# Nanobody substitutions at a helical site on EngB

A surface that mixes exposed hydrocarbon with charged side chains poses a double problem: a binder has to cover the greasy parts without stripping water from charges it cannot pair. This site, on the probable GTP-binding protein EngB from Burkholderiales, was of that kind. It was mostly helical, with leucines and alanines lying among arginines, glutamates and glutamines.

The target sequence: MPQTPAPASAAPSLPTSEDRVALAWMHTARFLTTASTLNQLPTVTVPEIAFVGRSNAGKSTAINTLTQQRQLAFASKKPGRTQHINLFALGKQGVTDAVLADLPGYGYAAVSREDKLRWQRVMLNYLVQRESLSAFVLLCDPRLGLTELDEALLDALRPRVQAGLRFLVLLTKADKLTRAEQAKALSIVRLQAGGGEVRLFSALKKQGVTEVAHLLWQWTHPAGAATTDEPTLVTQVP

The starting nanobody (VHH): QVQLVESGGGLVQVGGSLRLSCVVSGSYFSFAIMGWYRQAPGKRREMVADIMAKSRTDYAGSVKGRFTISRDNAKKTSYLQMNNVKPEDTGVYYCRLDQLGPYWGQGTQVTVSS

Predicted starting complex, target first:
């Protein structure tokens, strides 16, 4: 009976050329624009992927790890100060074929009531109304699982998910868990999310980086369709 | 097309209890903030309590410990449990929903009598 290799990430045996393409693509990330209201966002005709989650879930670190850029996702150095959506363009040779959106974190206990209202308007206006949004990545601390706010967000997005919006729950800080705890967290969060993809991630150990890059690449470059569509960024005229 | 209907107001004796309800019809997100505001005669409308999701609550200092806000997202309903009411709690109580815009109910009168 053939023995399976040790489970120390059987994922490295996946095709290396597609993994290299996905990683290189992620590394092309560059700042595109920032917006405090939906009206300030450009019209985008390429796939758009939003990063969302609680403020302490490690979203900025995950974006910077995936893109190999030290401060790409830091718009503010202090929690609760950033109420902007930051857009980043992806694509080789200056040709944009996807957009990443870094949304404000939610669930700050130290945030004023007025800041909560602004966040809510940005979150709901973007997530519900943004036509170019084709996927989102929900950052989650696996020690907490999906919190009440995470579940409320998924509930708000469920109609779009049923209409084709894809999502990934990214279990950050996986280096803080034993392997048994990681397996348990995956099982629990898959049940809580009720769909989508769930992956472990550690910025410290670079765990899950290639796997996530590959998934985002596949979502933005579906087989058999990429050669007929020219990705174009359409800026807001007025 | 979002509408809020308050109910449960009325006359209550000092020290008594009353429960207000607000039902939303139309679009509703459980991520939205639901709140209760009140306006006494001759005074500005003031926040009493609000709730985001099921557990993130804030209260005005004057009602903390006496009033409890809760919500039932399946019923699109917010509740304000008013206990140990005082004369200064008299006023018109308005439900507010904050999501893609602010929405207000028509208000329900609460009168605290001795």
């Amino acid at each position: 009976m053939p023995q399976t290799p040790a489970p120390a990430s059987a994922a490295p045996s996946l095709p290396t050329s597609e993994d290299r393409v996905a990683l290189a693509w992620m590394h092309t990330a560059r700042f595109l624009t920032t917006a405090s209201t939906l009206n300030q966002l450009p019209t985008v005709t390429v796939p758009e992927i939003a990063f969302v989650g609680r403020s302490n879930a490690g979203k900025s670190t995950a974006i910077n790890t995936l893109t190999q850029q030290r401060q790409l996702a830091f718009a503010s150095k202090k929690p609760g100060r950033t109420q902007h959506i930051n857009l980043f363009a992806l694509g080789k040779q200056g040709v944009t074929d996807a957009v990443l959106a870094d949304l404000p974190g939610y669930g700050y206990a130290a945030v004023s009531r007025e800041d909560k209202l602004r966040w809510q308007r940005v979150m709901l206006n973007y997530l519900v109304q943004r036509e170019s949004l084709s996927a989102f990545v929900l950052l989650c601390d696996p020690r907490l699982g999906l919190t009440e706010l995470d579940e409320a967000l998924l509930d708000a997005l469920r109609p779009r998910v049923q209409a084709g919006l894809r999502f990934l729950v990214l279990l950050t800080k996986a280096d803080k868990l034993t392997r048994a705890e990681q397996a348990k967290a995956l099982s629990i969060v898959r049940l809580q999310a009720g769909g989508g993809e769930v992956r472990l991630f550690s910025a410290l150990k670079k765990q899950g980086v290639t796997e996530v890059a590959h998934l985002l690449w596949q979502w933005t470059h579906p087989a058999g369709a990429a050669t007929t569509d020219e990705p174009t960024l359409v800026t807001q005229v007025p | 097309q979002v509408q809020l209907v308050e109910s449960g107001g009325g006359l209550v004796q000092v020290g008594g209890s009353l429960r207000l309800s607000c039902v939303v019809s139309g679009s509703y997100f459980s991520f939205a903030i639901m709140g209760w505001y009140r306006q006494a005669p001759g005074k500005r409308r003031e926040m009493v309590a609000d709730i985001m999701a099921k557990s993130r609550t804030d209260y005005a200092g004057s009602v903390k410990g006496r009033f409890t806000i809760s919500r039932d997202n399946a019923k699109k309903t917010s509740y304000l449990q008013m206990n140990n009411v005082k004369p200064e709690d008299t006023g018109v109580y308005y439900c507010r929903l904050d999501q893609l815009g602010p929405y207000w109910g028509q208000g329900t009168q609460v009168t605290v009598s001795s």

All structures and all gains or losses in binding were computed, and none was checked by experiment. Residues are numbered sequentially along each chain, not by an antibody scheme.

In the starting model, the binder's Phe29 and Phe31 in CDR1 and Leu100 in CDR3 gathered around the target's Leu124. CDR2 hydrogen-bonded to target Glu148 and, through its own Asp50 and Asp58, formed salt bridges with target Arg113 and Lys116. Each round modified the best design so far, the incumbent, and was judged against it.

## Round 1: isoleucine in place of Tyr28

The binder's Tyr28, in CDR1, had no lasting contact with EngB. With isoleucine there, predicted affinity increased, and the variant became the incumbent.

Ile28 did not engage the target either, but contacts shifted elsewhere. Binder Ser30 met target Ala152, binder Asp50 and Met52 reached target Lys116, and binder Arg56 left target Gly107 and Leu149. The benefit was presumably indirect, perhaps a change in how the loops sat.

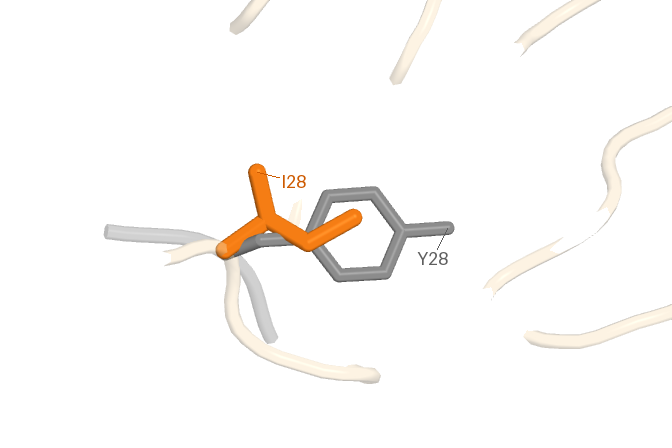
Isoleucine (orange) in place of Tyr28 (gray), with no target residue, blue in these close-ups, near enough to be drawn. Only one of the repeated predictions is pictured each time, with dashes for its possible hydrogen bonds; some don't hold up in repeat predictions, and the text doesn't count them.

## Round 2: valine in place of Ile33, arginine in place of Met52

Ile33 in CDR1 rested against the target's Leu117 and Gln120, while Met52 in CDR2 lay against target Lys116, Trp119 and Gln120. The variant with valine and arginine at these positions scored far below the incumbent and was dropped.

No reliable binding geometry emerged, so there were no new contacts to interpret, and this round alone could not assign the loss to either substitution.

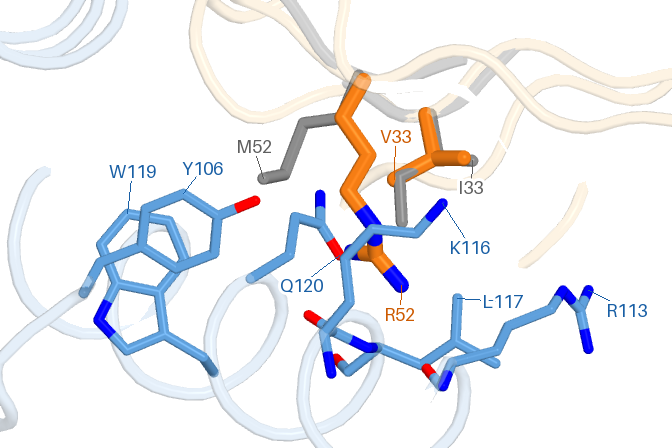
Valine in place of Ile33 and arginine in place of Met52, laid onto the earlier pose, with target Tyr106, Arg113, Lys116, Leu117, Trp119 and Gln120.

## Round 3: arginine in place of Met52

Here arginine alone replaced the methionine that touched target Lys116, Trp119 and Gln120. Predicted binding was much weaker, and the incumbent stayed.

Again the nanobody could not be placed with confidence, so arginine was enough to cause the loss in this background. Crowding of positive charge was one possible reason, with the target's Lys116 and the binder's own Arg56 both in the vicinity.

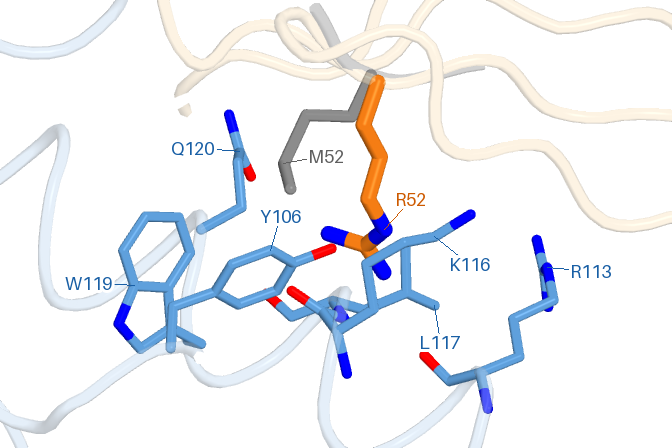
Arginine in place of Met52, laid onto the earlier pose, among target residues including Lys116, Trp119 and Gln120.

## Round 4: valine in place of Ile33, isoleucine in place of Arg56

The binder's Ile33 contacted target Leu117 and Gln120, whereas Arg56 in CDR2 only grazed target Tyr106, Val111 and Lys116. Replacing both was computed to be strongly favorable, and the pair was carried forward.

Val33 kept the same partners, and Ile56 settled against target Glu148 and Leu149. Binder Phe31 gained contact with target Gln120 and Leu124, although binder Lys54 lost its packing against Glu148. Exchanging a loosely held cation for a hydrocarbon beside Leu149 plausibly helped, but the two substitutions were not separated in this comparison.

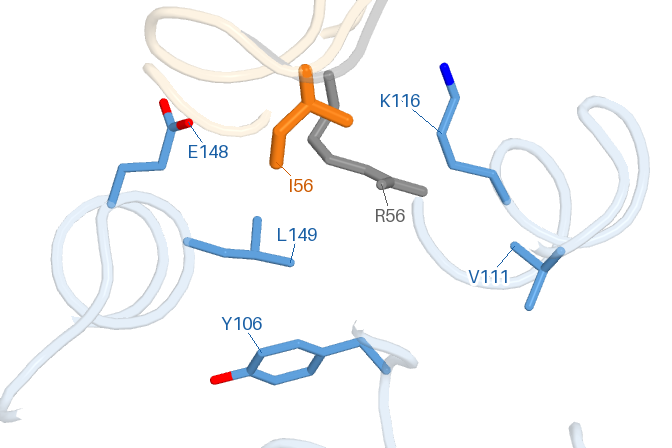
Isoleucine in place of Arg56, with target Tyr106, Val111, Lys116, Glu148 and Leu149.

## Round 5: valine in place of Ile56

This substitution removed one carbon from the side chain lying against target Glu148 and Leu149. Predicted affinity was essentially unchanged, and Ile56 was retained.

Val56 reached the same residues. Among other rearrangements, target Arg113 lost a hydrogen bond from the binder's framework Tyr37 and gained a salt bridge with binder Asp58. Either branched hydrocarbon apparently sufficed at position 56.

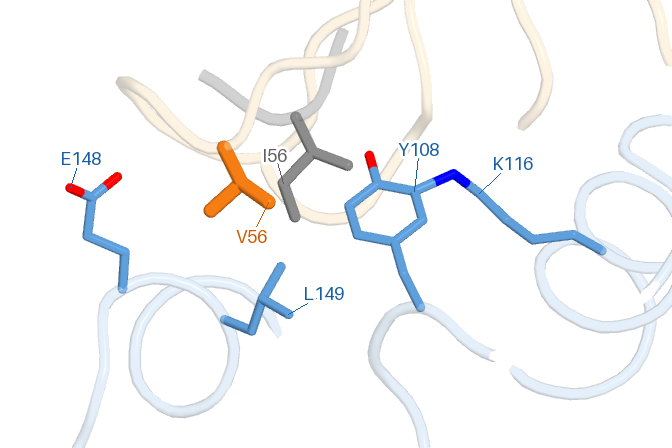
Valine in place of Ile56, with target Tyr108, Lys116, Glu148 and Leu149.

## Round 6: asparagine in place of Ser30

Ser30 in CDR1 sat against the target's Ala152. The asparagine variant scored about level with the incumbent and was not adopted.

Asn30 preserved that contact and added a hydrogen bond to target Asp155. The new bond may only have repaid the cost of taking both polar groups away from water.

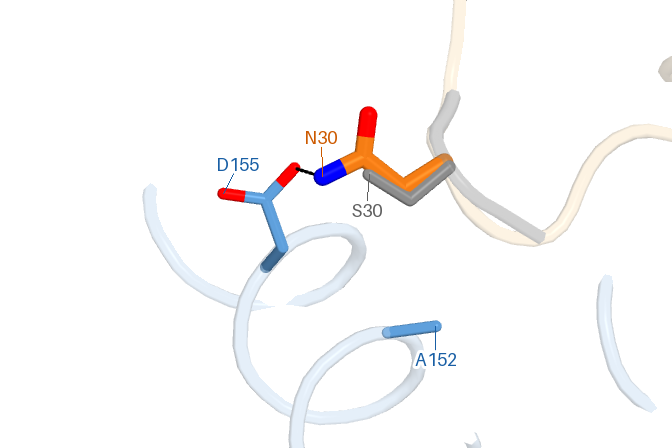
Asparagine in place of Ser30, with target Ala152 and Asp155.

## Round 7: arginine in place of Met52, alongside Val33 and Ile56

In the current incumbent, the binder's Met52 touched target Lys116, Gln120 and Leu149. Arginine made predicted binding stronger and was kept.

Arg52 hydrogen-bonded to Gln120 while lying against Leu149. Binder Phe31 gained target Tyr106 but lost target Trp119 and its backbone hydrogen bond to Gln120, and binder Val33 also left Gln120. In CDR3, Arg96 formed a salt bridge with target Glu114, though it also approached the like-charged target Arg121.

This design differed from the round 2 variant only in having isoleucine rather than arginine at position 56. The value of Arg52 thus appeared to depend on its neighbor, possibly because two arginines in this loop repelled each other.

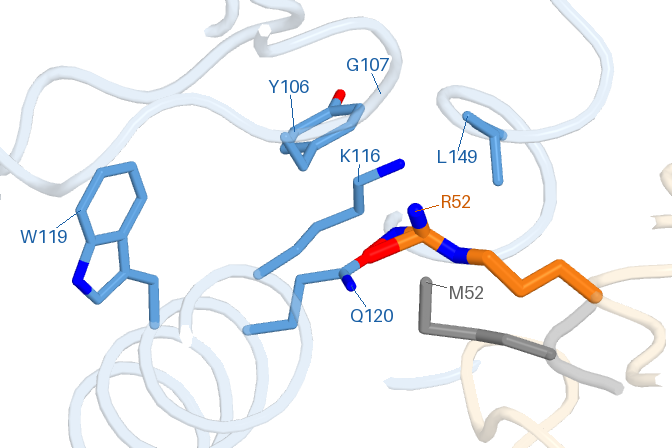
Arginine in place of Met52, with target Tyr106, Gly107, Lys116, Trp119, Gln120 and Leu149.

## Round 8: glycine in place of Val33

The binder's Val33 now leaned on target Leu117 alone. With glycine, predicted affinity decreased sharply, so valine remained.

Gly33 made no persistent contact with the target. Removing the side chain probably uncovered Leu117, and glycine's flexibility may also have loosened the end of CDR1.

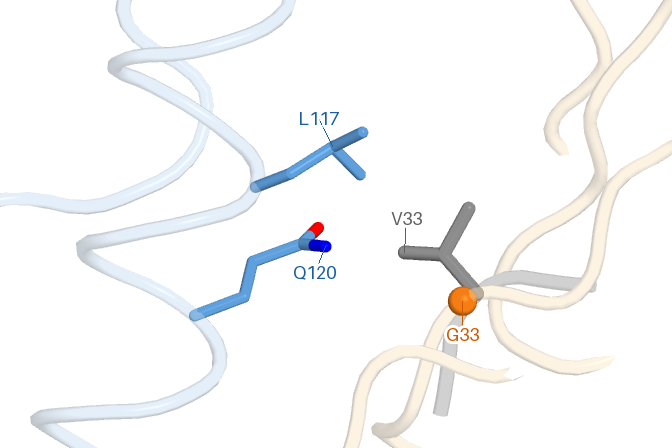
Glycine in place of Val33, with target Leu117 and Gln120.

## Round 9: glycine in place of Ser55

Ser55 in CDR2 hydrogen-bonded to the target's Glu148 through both backbone and side chain. Glycine was computed to be highly unfavorable and was discarded.

The model gave no trustworthy arrangement of the complex. A partly covered carboxylate needs hydrogen-bond donors, so losing the hydroxyl, and perhaps the loop shape that aimed the backbone, was a reasonable explanation.

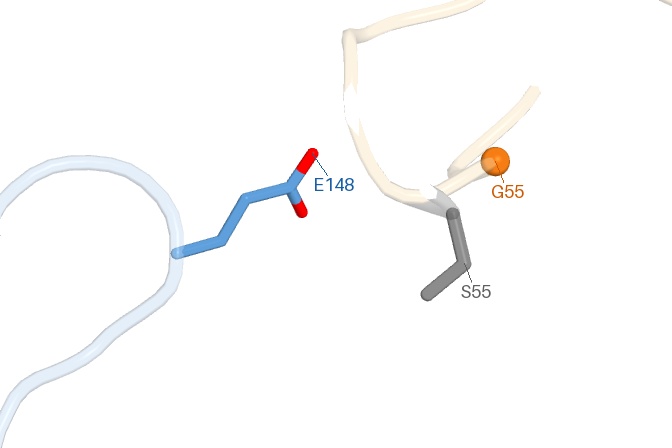
Glycine in place of Ser55, with target Glu148.

## Round 10: serine in place of Phe29, tyrosine in place of Arg96

Phe29 in CDR1 covered target Leu124, Val128 and Ala156, and Arg96 in CDR3 paired with target Glu114 while lying near target Arg121. The double variant scored far below the incumbent, and neither substitution was kept.

Ser29 only brushed Leu124 and Ala156, Tyr96 scarcely reached target Arg113 and Leu117, and binder Asp98 lost contact with Leu117. Hydrophobic cover and a salt bridge disappeared together, so either or both could have been responsible.

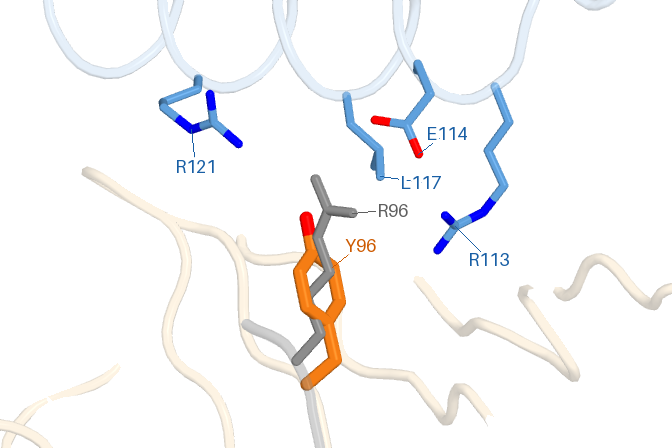
Tyrosine in place of Arg96, with target Arg113, Glu114, Leu117 and Arg121.

## Round 11: proline in place of Phe29

This time only the ring spanning target Leu124, Val128 and Ala156 was replaced. Predicted binding was far weaker, and Phe29 stayed.

Pro29 reached only Leu124, which binder Leu100 no longer touched. A new backbone hydrogen bond from binder Ile56 to target Glu148 did not compensate. Like serine, proline was probably too small to span the patch, and it may also have distorted the loop.

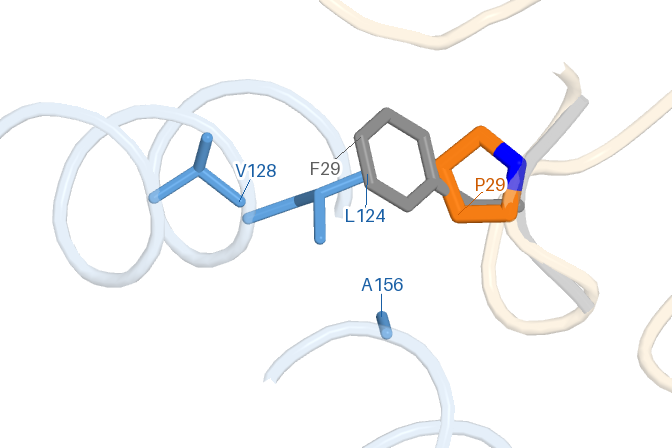
Proline in place of Phe29, with target Leu124, Val128 and Ala156.

## Round 12: valine in place of Phe31

Phe31 in CDR1 sat among the target's Tyr106, Met123, Leu124, Leu149, Ala152 and Leu153. Valine brought a large decrease in predicted affinity and was rejected.

The variant had no convincing bound position. Valine is hydrophobic but short, and it likely could not fill the space the ring had occupied.

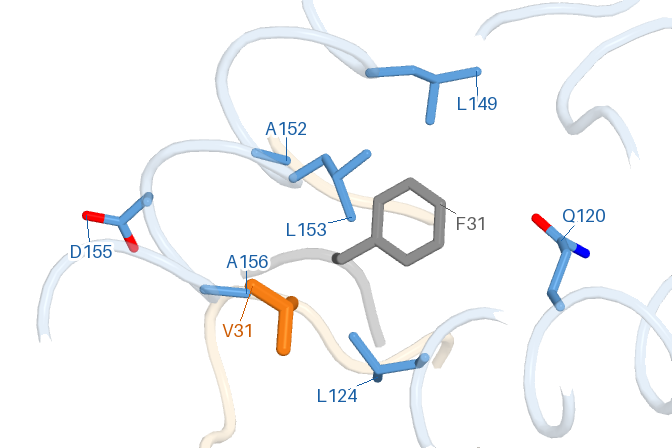
Valine in place of Phe31, laid onto the earlier pose, among target residues including Leu124, Leu149, Ala152 and Leu153.

## Round 13: tyrosine in place of Asp58

Asp58 in CDR2 had no consistent target partner in the incumbent. The substitution was computed to be very unfavorable, and aspartate was retained.

The complex could not be modelled reliably, and the incumbent's contacts did not explain why. Tyrosine's bulk, or the loss of negative charge near target Arg113, remained conjectures.

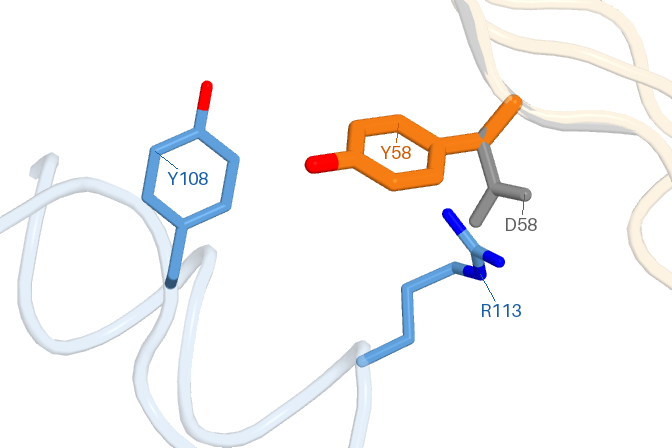
Tyrosine in place of Asp58, laid onto the earlier pose, with target Tyr108 and Arg113.

## Round 14: phenylalanine in place of Arg52

The binder's Arg52 hydrogen-bonded to target Gln120 and touched target Leu149. Predicted binding was weaker with phenylalanine, so arginine stayed.

Phe52 contacted both residues but made no hydrogen bond. Binder Asp58 gained a salt bridge with target Lys116, while binder Arg96 lost its bridge to target Glu114 and binder Phe31 left target Tyr106. Since methionine also scored below arginine in this background, the polar link to Gln120 probably added something that packing alone did not.

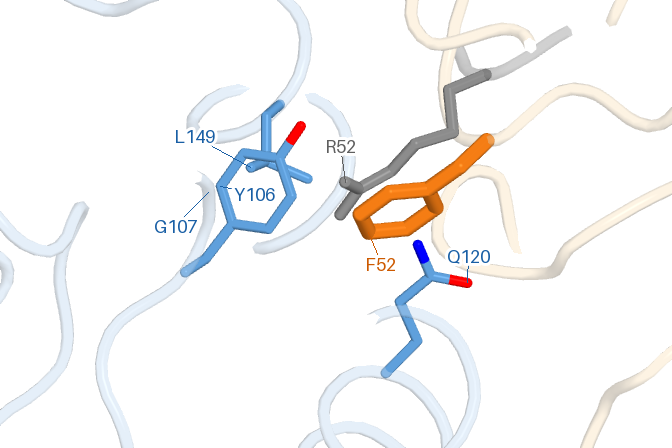
Phenylalanine in place of Arg52, with target Tyr106, Gly107, Gln120 and Leu149.

## The resulting design: Ile28, Val33, Arg52 and Ile56

The best design overall came from round 7. It scored far above the starting nanobody, and its interface was modelled with confidence.

Its sequence: QVQLVESGGGLVQVGGSLRLSCVVSGSIFSFAVMGWYRQAPGKRREMVADIRAKSITDYAGSVKGRFTISRDNAKKTSYLQMNNVKPEDTGVYYCRLDQLGPYWGQGTQVTVSS

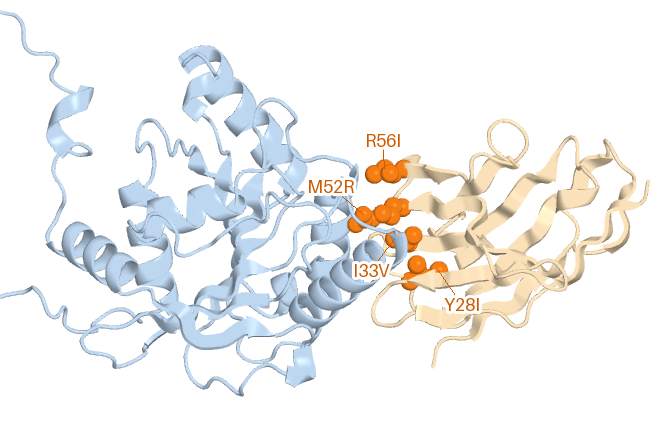
The whole final complex, with the target pale blue, the binder pale orange and the side chains that differ from the start as orange spheres.

## What the predictions favored at this site

The predictions favored large aromatic side chains at binder positions 29 and 31, covering the hydrophobic surface around target Leu124. Branched hydrocarbons suited position 33, against target Leu117, and position 56, against target Leu149, where isoleucine and valine were comparable.

Around that core, the preferred design matched the target's polar groups. Binder Ser55 and the neighboring backbone held target Glu148, and binder Arg52 bonded to target Gln120. The binder's Asp50, Arg96 and Asp98 paired with target Arg113, Glu114 and Arg121, respectively, though none of these was tested alone. Ile28 and Asp58 were each preferred to tyrosine despite lacking steady contacts.

The computed results argued against shrinking either phenylalanine, putting glycine at position 33 or 55, and carrying arginines at both 52 and 56.